User: The target is a carboxypeptidase family protein from Pedobacter: MKTLKTTIAGLTVISLTLFAFTQIKKGGIRGRITPVEGVQEIQVISGKDTLRLAAGNGNFQFNNLKAGTYKVWIKTNLPYKEYTLQEVPVIDSATTDIGQIKLLQN

The starting design is an antibody Fv: VH: QVQLVQSGAEVKKPGSSVKVSCKASGYTFDNYIISWVRQAPGQGLEYLGYIKFNVLDTNYNDKFKGRVTITADKSTSTAYMELSSLRSEDTAVYYCARLPPRSDSGEPLVWGQGTMVTVSS VL: DVVMTQSPLSLPVTLGQPASISCRSSQSLVDDDGNTFLYWFQQRPGQSPRRLIYKVSNRDSGVPDRFSGSGSGTDFTLKISRVEAEDVGVYYCMQMTLDPDTFGQGTKLEIK

Predicted complex (target, then binder):
């Protein structure tokens, strides 16, 4: 057995692993929307809760989402049709990738 | 400033239905909730349900079990509440309210002016 | 459903005196994120309700600072430090942490 160094390292590792074990990391949702000029805003929606992001470069990511089922609503600029992705699952410690969404015109 | 304007008073017979409208003006597009609340004469406030304006998701108070239908028309910024199989105890002022999302709770919460619905034989 | 119980239901107060209204919930109103969605509304005679307080203790814009909210878990209080004539009306607590949204019975504040 190692002496004082091993004991200190062992206590530090145990403390860090216990700390990490007791902290549950939330999930997220990511995707890409094209064309970017068609995107006004992106929302993730669950019950009475709504989070939103601007268009950016068309790539988006929501972090710190509670586990559950979300809708992803894409608010668009004319002439593009708005789009809603139903029933997007979110689980702890993972980011749900909804892939690429290509906006359609009217 | 956001305003909610409701449709006018209605007198209905038992067993019929009523549909109350709630038009929002001062528009911002939209993560807000439209909730419906009623108040019988001399009584307190009672929640009926809500609709999320953007995705049209609804939630209902189970007390009203299938008698309440809440809808919205995004193109006119109008929400609707329909109450069917009316009874005399449904006589009340019906309010709509625009609630901010809980993530932005400090944003304004706005009530409509109320719509009196009287159910009488 | 979460039952919200207000006390007192009738509150006669002398002008300039403090007033206190209690609201208790049948369940904790703290969500998984530690938020408590407990609101207070004022309904003046013949008017629509108006929100005074959101999330237990935050005053809405334009609400006088004589109104304050406090509490946690299941026990909440609305206080008016010095009652004015314009404060006459019915006060409701409401929770929206748990579905469905539920209101207290109301507390009628009157000047005696």
């Amino acid at each position: 057995m190692k002496t004082l160094k091993t004991t200190i390292a062992g206590l530090t590792v145990i403390s860090l692993t216990l700390f990490a074990f007791t902290q549950i990391k939330k999930g997220g949702i990511r995707g890409r929307i094209t064309p970017v000029e068609g995107v006004q805003e992106i929302q993730v929606i669950s019950g009475k809760d709504t989070l939103r992001l601007a268009a950016g470069n068309g790539n988006f990511q929501f972090n710190n989402l509670k586990a559950g089922t979300y809708k992803v609503w894409i608010k668009t600029n004319l002439p593009y049709k708005e789009y809603t992705l139903q029933e997007v699952p979110v689980i702890d410690s993972a980011t749900t990738d909804i892939g690429q969404i290509k906006l359609l015109q009217n | 400033q956001v305003q909610l304007v409701q449709s006018g008073a209605e007198v209905k017979k038992p067993g019929s239905s009523v549909k109350v409208s709630c038009k929002a003006s001062g528009y911002t597009f939209d993560n807000y909730i439209i909730s419906w609340v009623r108040q019988a004469p001399g009584q307190g406030l009672e929640y009926l349900g809500y609709i999320k304006f953007n995705v049209l998701d609804t939630n209902y108070n189970d007390k009203f079990k299938g008698r309440v239908t809440i809808t919205a028309d995004k193109s006119t910024s109008t929400a609707y509440m329909e109450l069917s199989s009316l009874r005399s105890e449904d006589t009340a002022v019906y309010y709509c309210a625009r609630l901010p999302p809980r993530s932005d709770s400090g944003e304004p919460l706005v009530w409509g002016q109320g719509t009196m619905v009287t159910v009488s034989s | 459903d979460v039952v919200m119980t207000q006390s007192p239901l009738s509150l006669p107060v002398t002008l300039g005196q403090p007033a206190s209204i209690s609201c208790r919930s049948s369940q904790s109103l703290v969500d998984d994120d530690g938020n408590t969605f407990l609101y207070w509304f004022q309904q003046r005679p013949g008017q629509s309700p108006r929100r005074l307080i959101y999330k237990v203790s935050n005053r809405d814009s334009g609400v006088p600072d004589r109104f304050s909210g406090s509490g946690s878990g299941t026990d909440f209080t609305l206080k008016i430090s010095r009652v004015e004539a314009e404060d006459v009306g019915v006060y409701y607590c409401m929770q929206m942490t748990l579905d469905p949204d539920t209101f207290g019975q109301g507390t009628k504040l009157e000047i005696k």

How does it sit?

Reply: With each chain numbered sequentially, target K48 lies against heavy I33, Y50 and R102 and light M96, forming salt bridges with light D99 and D101. Heavy CDR-H2 covers the strands carrying target I45, K71 and W73, while CDR-H3 runs along target K48 to T50. All structures and outcomes here are computed, not measured.

User: Heavy N54, in CDR-H2, hydrogen-bonds to target Q43 and rests against W73. What is the expected binding outcome of N54→P?

Reply: Probably diminished binding. No reliable pose emerges, though proline may restrict the loop's backbone unfavorably.

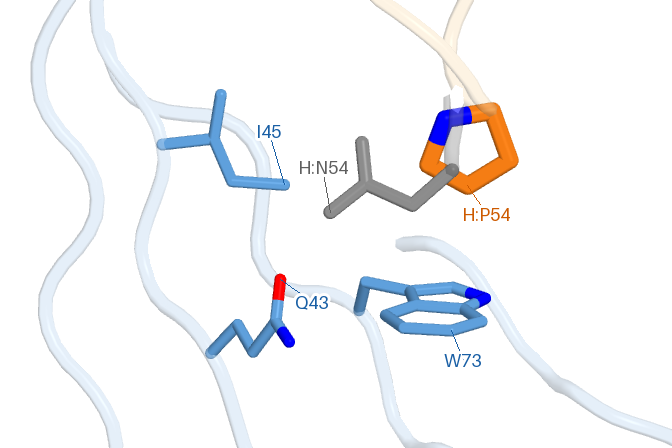
Heavy N54→P, with the old side chain gray, the new one orange, and target Q43, I45 and W73 blue. Throughout, dashed lines are the polar contacts of just the one model drawn; the description keeps to bonds found in a majority of the models.

User: What's heavy N54→V likely to do to binding instead?

Reply: Likely enhance it, making this the current lead. Valine keeps the target W73 contact, although heavy V55 loses its own. New hydrogen bonds join heavy D30 to target Q43 and the heavy F29 backbone to target K75. These may outweigh heavy D30 approaching the similarly charged target E41.

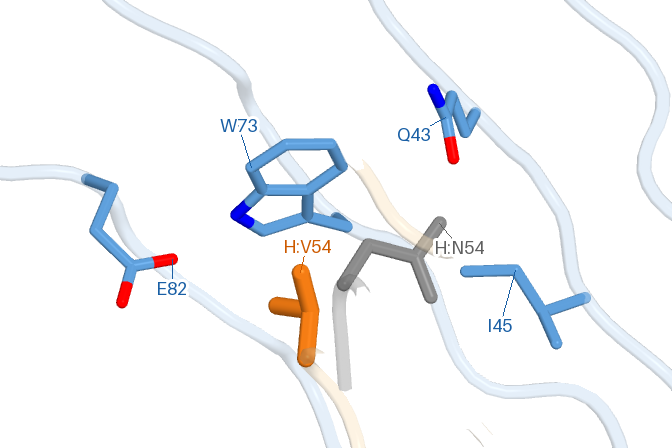
Heavy N54→V beside target Q43, I45, W73 and E82.

User: Light D99, in CDR-L3, forms a salt bridge with target K48. Does the D99→T variant bind more tightly than the current lead?

Reply: No, less tightly, as predicted. Threonine only grazes target K48, and losing the charge pairing is the likely cost.

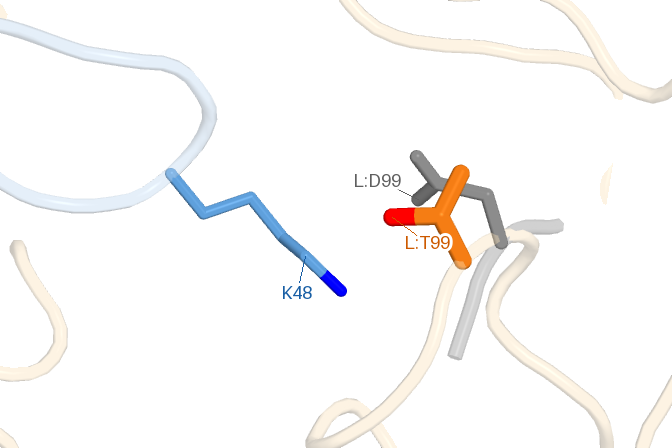
Light D99→T beside target K48.

User: Heavy Y50, in CDR-H2, lies against target K48. What is the expected outcome of Y50→K?

Reply: Probably greatly diminished binding. The pose is uncertain, but replacing an aromatic ring with a positive charge beside a lysine plausibly trades packing for repulsion.

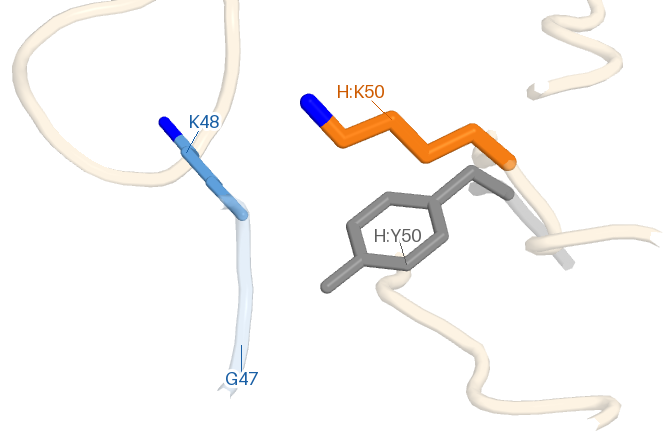
Heavy Y50→K beside target G47 and K48.

User: Heavy P101, in CDR-H3, touches target T50. What's P101→N likely to do to binding?

Reply: Likely diminish it. Asparagine still touches target T50 and adds a hydrogen bond to it, so the contacts don't explain the decline. Proline's rigidity may matter.

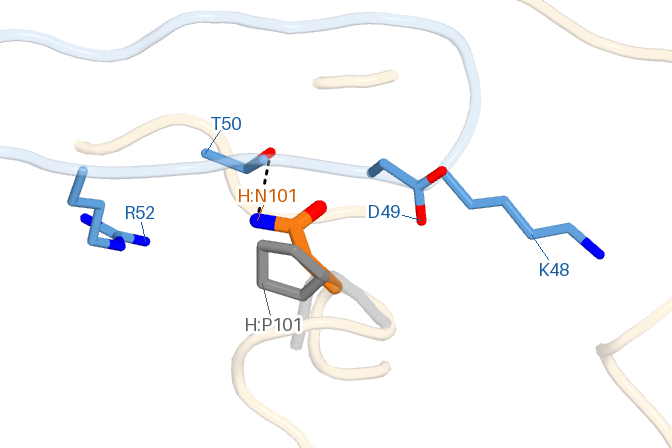
Heavy P101→N beside target K48, D49, T50 and R52.

User: Heavy D104, also in CDR-H3, makes a salt bridge with target R52. Does D104→Y bind more tightly than the current lead?

Reply: Yes, more tightly in the prediction, so the change is kept. Tyrosine lies against target R52 and hydrogen-bonds to its backbone. Heavy E107 gains a salt bridge to that arginine as heavy D30 loses one. The ring probably adds packing while the charge remains paired.

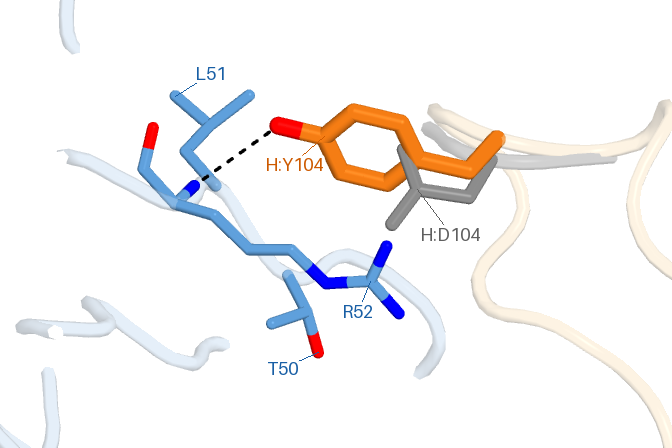
Heavy D104→Y beside target T50, L51 and R52.

User: Heavy V54 rests against target W73. What is the expected outcome of V54→P?

Reply: Probably much weaker binding. Proline still meets target W73, and heavy D30 joins it, but heavy F29 loses its contacts with target W73 and K75. Proline may disturb how the neighboring loops sit.

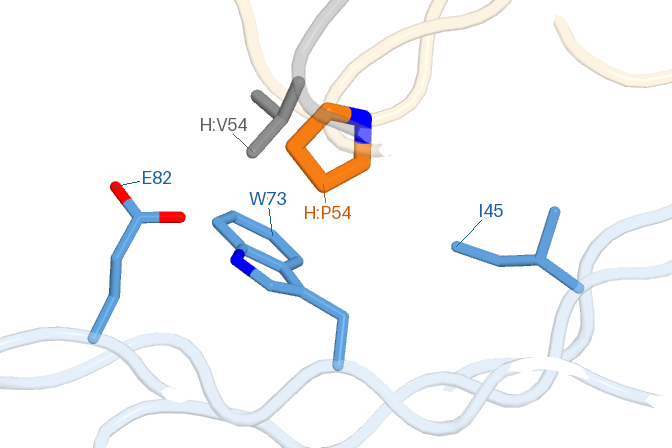
Heavy V54→P beside target I45, W73 and E82.

User: Heavy K52, in CDR-H2, touches target I45 and K48 and hydrogen-bonds to T50 and the G47 and D49 backbones. What's K52→G likely to do to binding?

Reply: Likely diminish it sharply. Glycine makes no lasting contact, and the pose shifts: heavy D30 and N31 engage target K71, while heavy F29 leaves target W73 and K75. Removing the side chain may leave a gap or loosen the loop.

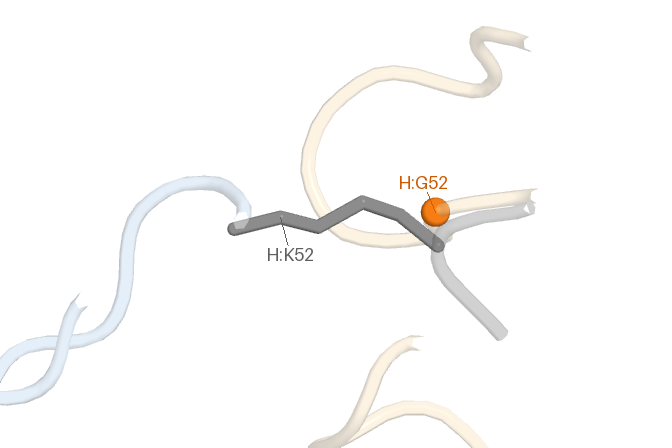
Heavy K52→G, with the old binder laid onto the new pose and no target residue close enough to draw.

User: The current lead still has heavy P101 against target T50. Does the P101→T variant bind more tightly?

Reply: No, it is predicted to bind far less tightly. Threonine merely brushes target K48. Target R52 gains a salt bridge with heavy D30 but loses the one with heavy E107 and its backbone hydrogen bond with heavy Y104, suggesting that CDR-H3 rearranges.

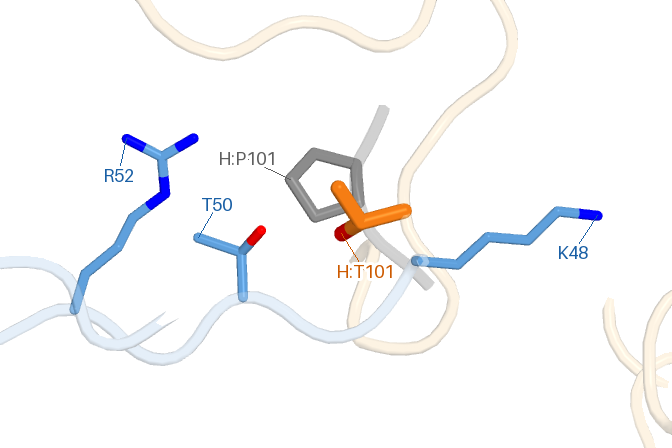
Heavy P101→T beside target K48, T50 and R52.

User: Heavy D57, in CDR-H2, sits against target K71 in a salt bridge. What is the expected outcome of D57→E?

Reply: Probably diminished binding. Glutamate keeps both interactions, but heavy F29, N31 and V55 lose hydrogen bonds to target K75, Q43 and K71, respectively. The extra length may nudge these loops out of place.

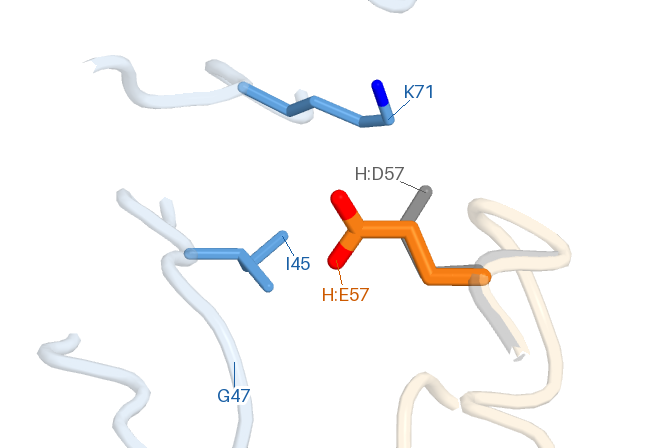
Heavy D57→E beside target I45, G47 and K71.

User: Returning to the proline against target T50, what's heavy P101→S likely to do to binding?

Reply: Likely diminish it greatly. Serine finds no stable contact, and target R52 changes partners just as in the threonine round. With asparagine also falling short, proline seems to hold CDR-H3 in a useful shape.

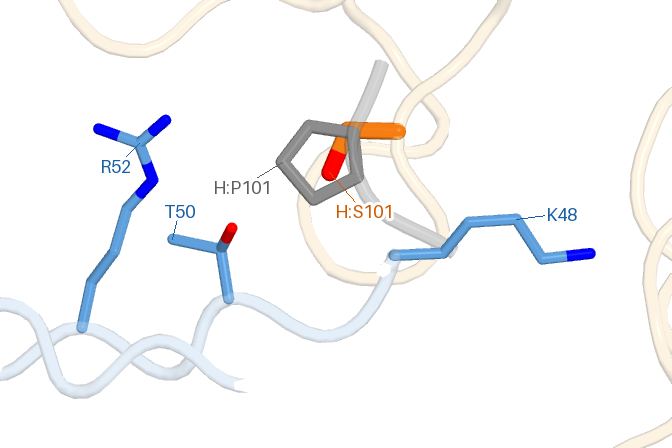
Heavy P101→S beside target K48, T50 and R52.

User: Heavy K52 retains its packing and its hydrogen bonds to target G47, D49 and T50. Does K52→V bind more tightly than the current lead?

Reply: Yes, tighter binding is predicted, and this becomes the current lead. Valine only skims target I45 and G47. Heavy N31 gains contact with target W73, while heavy F29 loses its hydrogen bond to target K75. Lysine's hydrogen bonds thus look dispensable. Valine may support the loop as glycine cannot, without the cost of burying a charge.

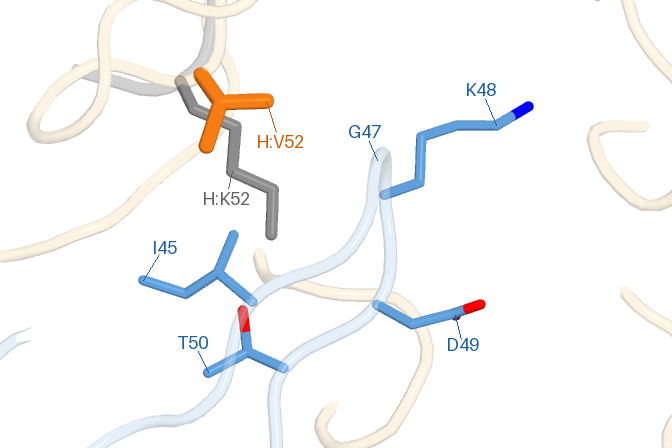
Heavy K52→V beside target I45, G47, K48, D49 and T50.

User: Heavy N31, in CDR-H1, touches target I45 and W73 and hydrogen-bonds to T50. What is the expected outcome of N31→S?

Reply: Probably unchanged binding, so asparagine stays. Serine touches target I45 and T50 and hydrogen-bonds to Q43. Heavy D30 gives up its own bond to target Q43 and replaces heavy F29 against target W73. These exchanges appear to cancel.

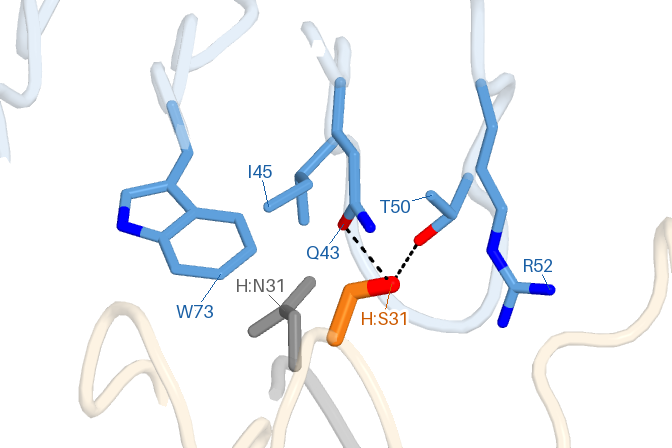
Heavy N31→S beside target Q43, I45, T50, R52 and W73.

User: With heavy V54 against target W73, what's V54→L likely to do to binding?

Reply: Likely diminish it substantially. Leucine still touches target W73, but heavy N31 no longer does, and framework residue heavy K74 loses its salt bridge with target E82. Branching farther from the backbone may crowd the site.

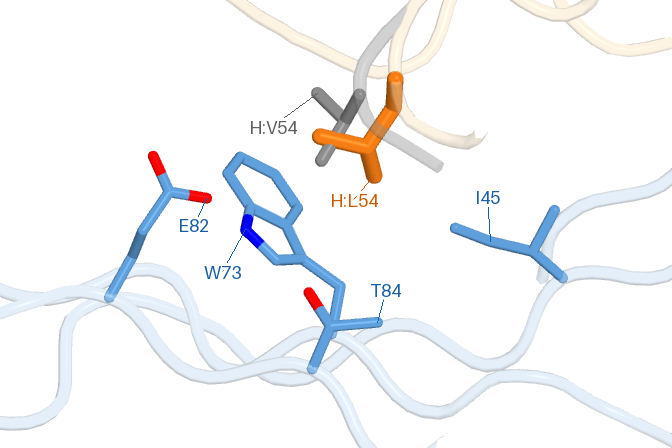
Heavy V54→L beside target I45, W73, E82 and T84.

User: At that same target W73 contact, does heavy V54→M bind more tightly than the current lead?

Reply: No, about as tightly in the prediction, so valine stays. Methionine reaches both target W73 and E82. Its flexible, unbranched chain may adapt where leucine cannot.

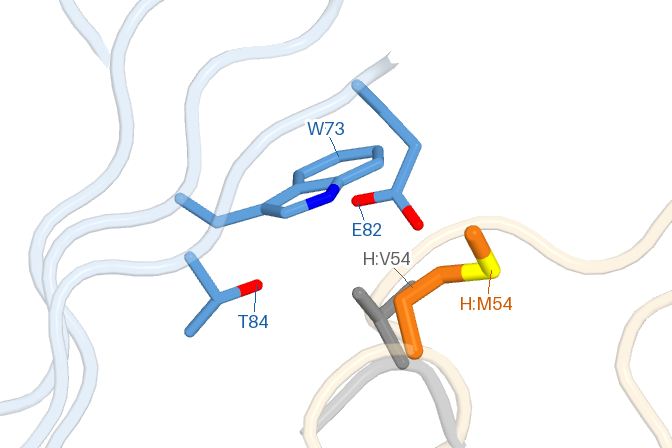
Heavy V54→M beside target W73, E82 and T84.

User: Which design ranks best overall?

Reply: Heavy K52→V + N54→V + D104→Y is predicted to bind far better than the start, with moderate confidence in its interface. Its sequence is: VH: QVQLVQSGAEVKKPGSSVKVSCKASGYTFDNYIISWVRQAPGQGLEYLGYIVFVVLDTNYNDKFKGRVTITADKSTSTAYMELSSLRSEDTAVYYCARLPPRSYSGEPLVWGQGTMVTVSS VL: DVVMTQSPLSLPVTLGQPASISCRSSQSLVDDDGNTFLYWFQQRPGQSPRRLIYKVSNRDSGVPDRFSGSGSGTDFTLKISRVEAEDVGVYYCMQMTLDPDTFGQGTKLEIK

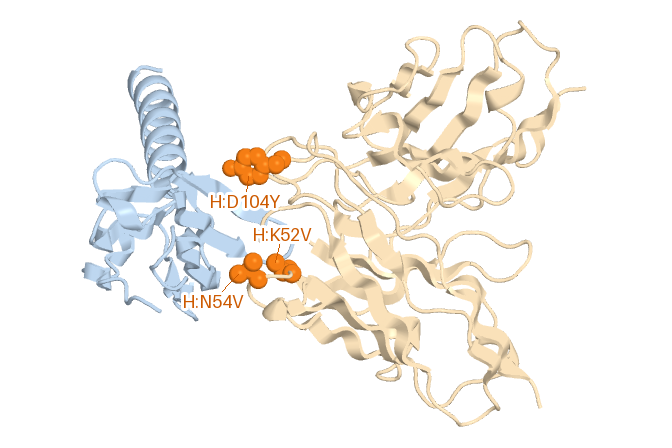
The final complex, with the target pale blue, the binder pale orange, and the side chains of heavy K52→V + N54→V + D104→Y as orange spheres.

User: What does this target want from a binder?

Reply: The predictions favor surrounding target K48 with an aromatic ring at heavy Y50 and acids at light D99 and D101, and meeting target K71 with the short acid heavy D57. Light D33 pairs with target K26 and K66, although it, like light D101, is untested here. Along target T50 to R52, the preference is for rigid heavy P101 and aromatic heavy Y104, with heavy E107 balancing the charge. Near target I45 and W73, compact valines suit heavy positions 52 and 54, with methionine tolerated at 54.

On the heavy chain, the predictions argue against lysine at 50, glycine at 52, proline or leucine at 54, a longer acid at 57 and small polar residues at 101. On the light chain, they discourage trading the acid at 99 for neutral threonine.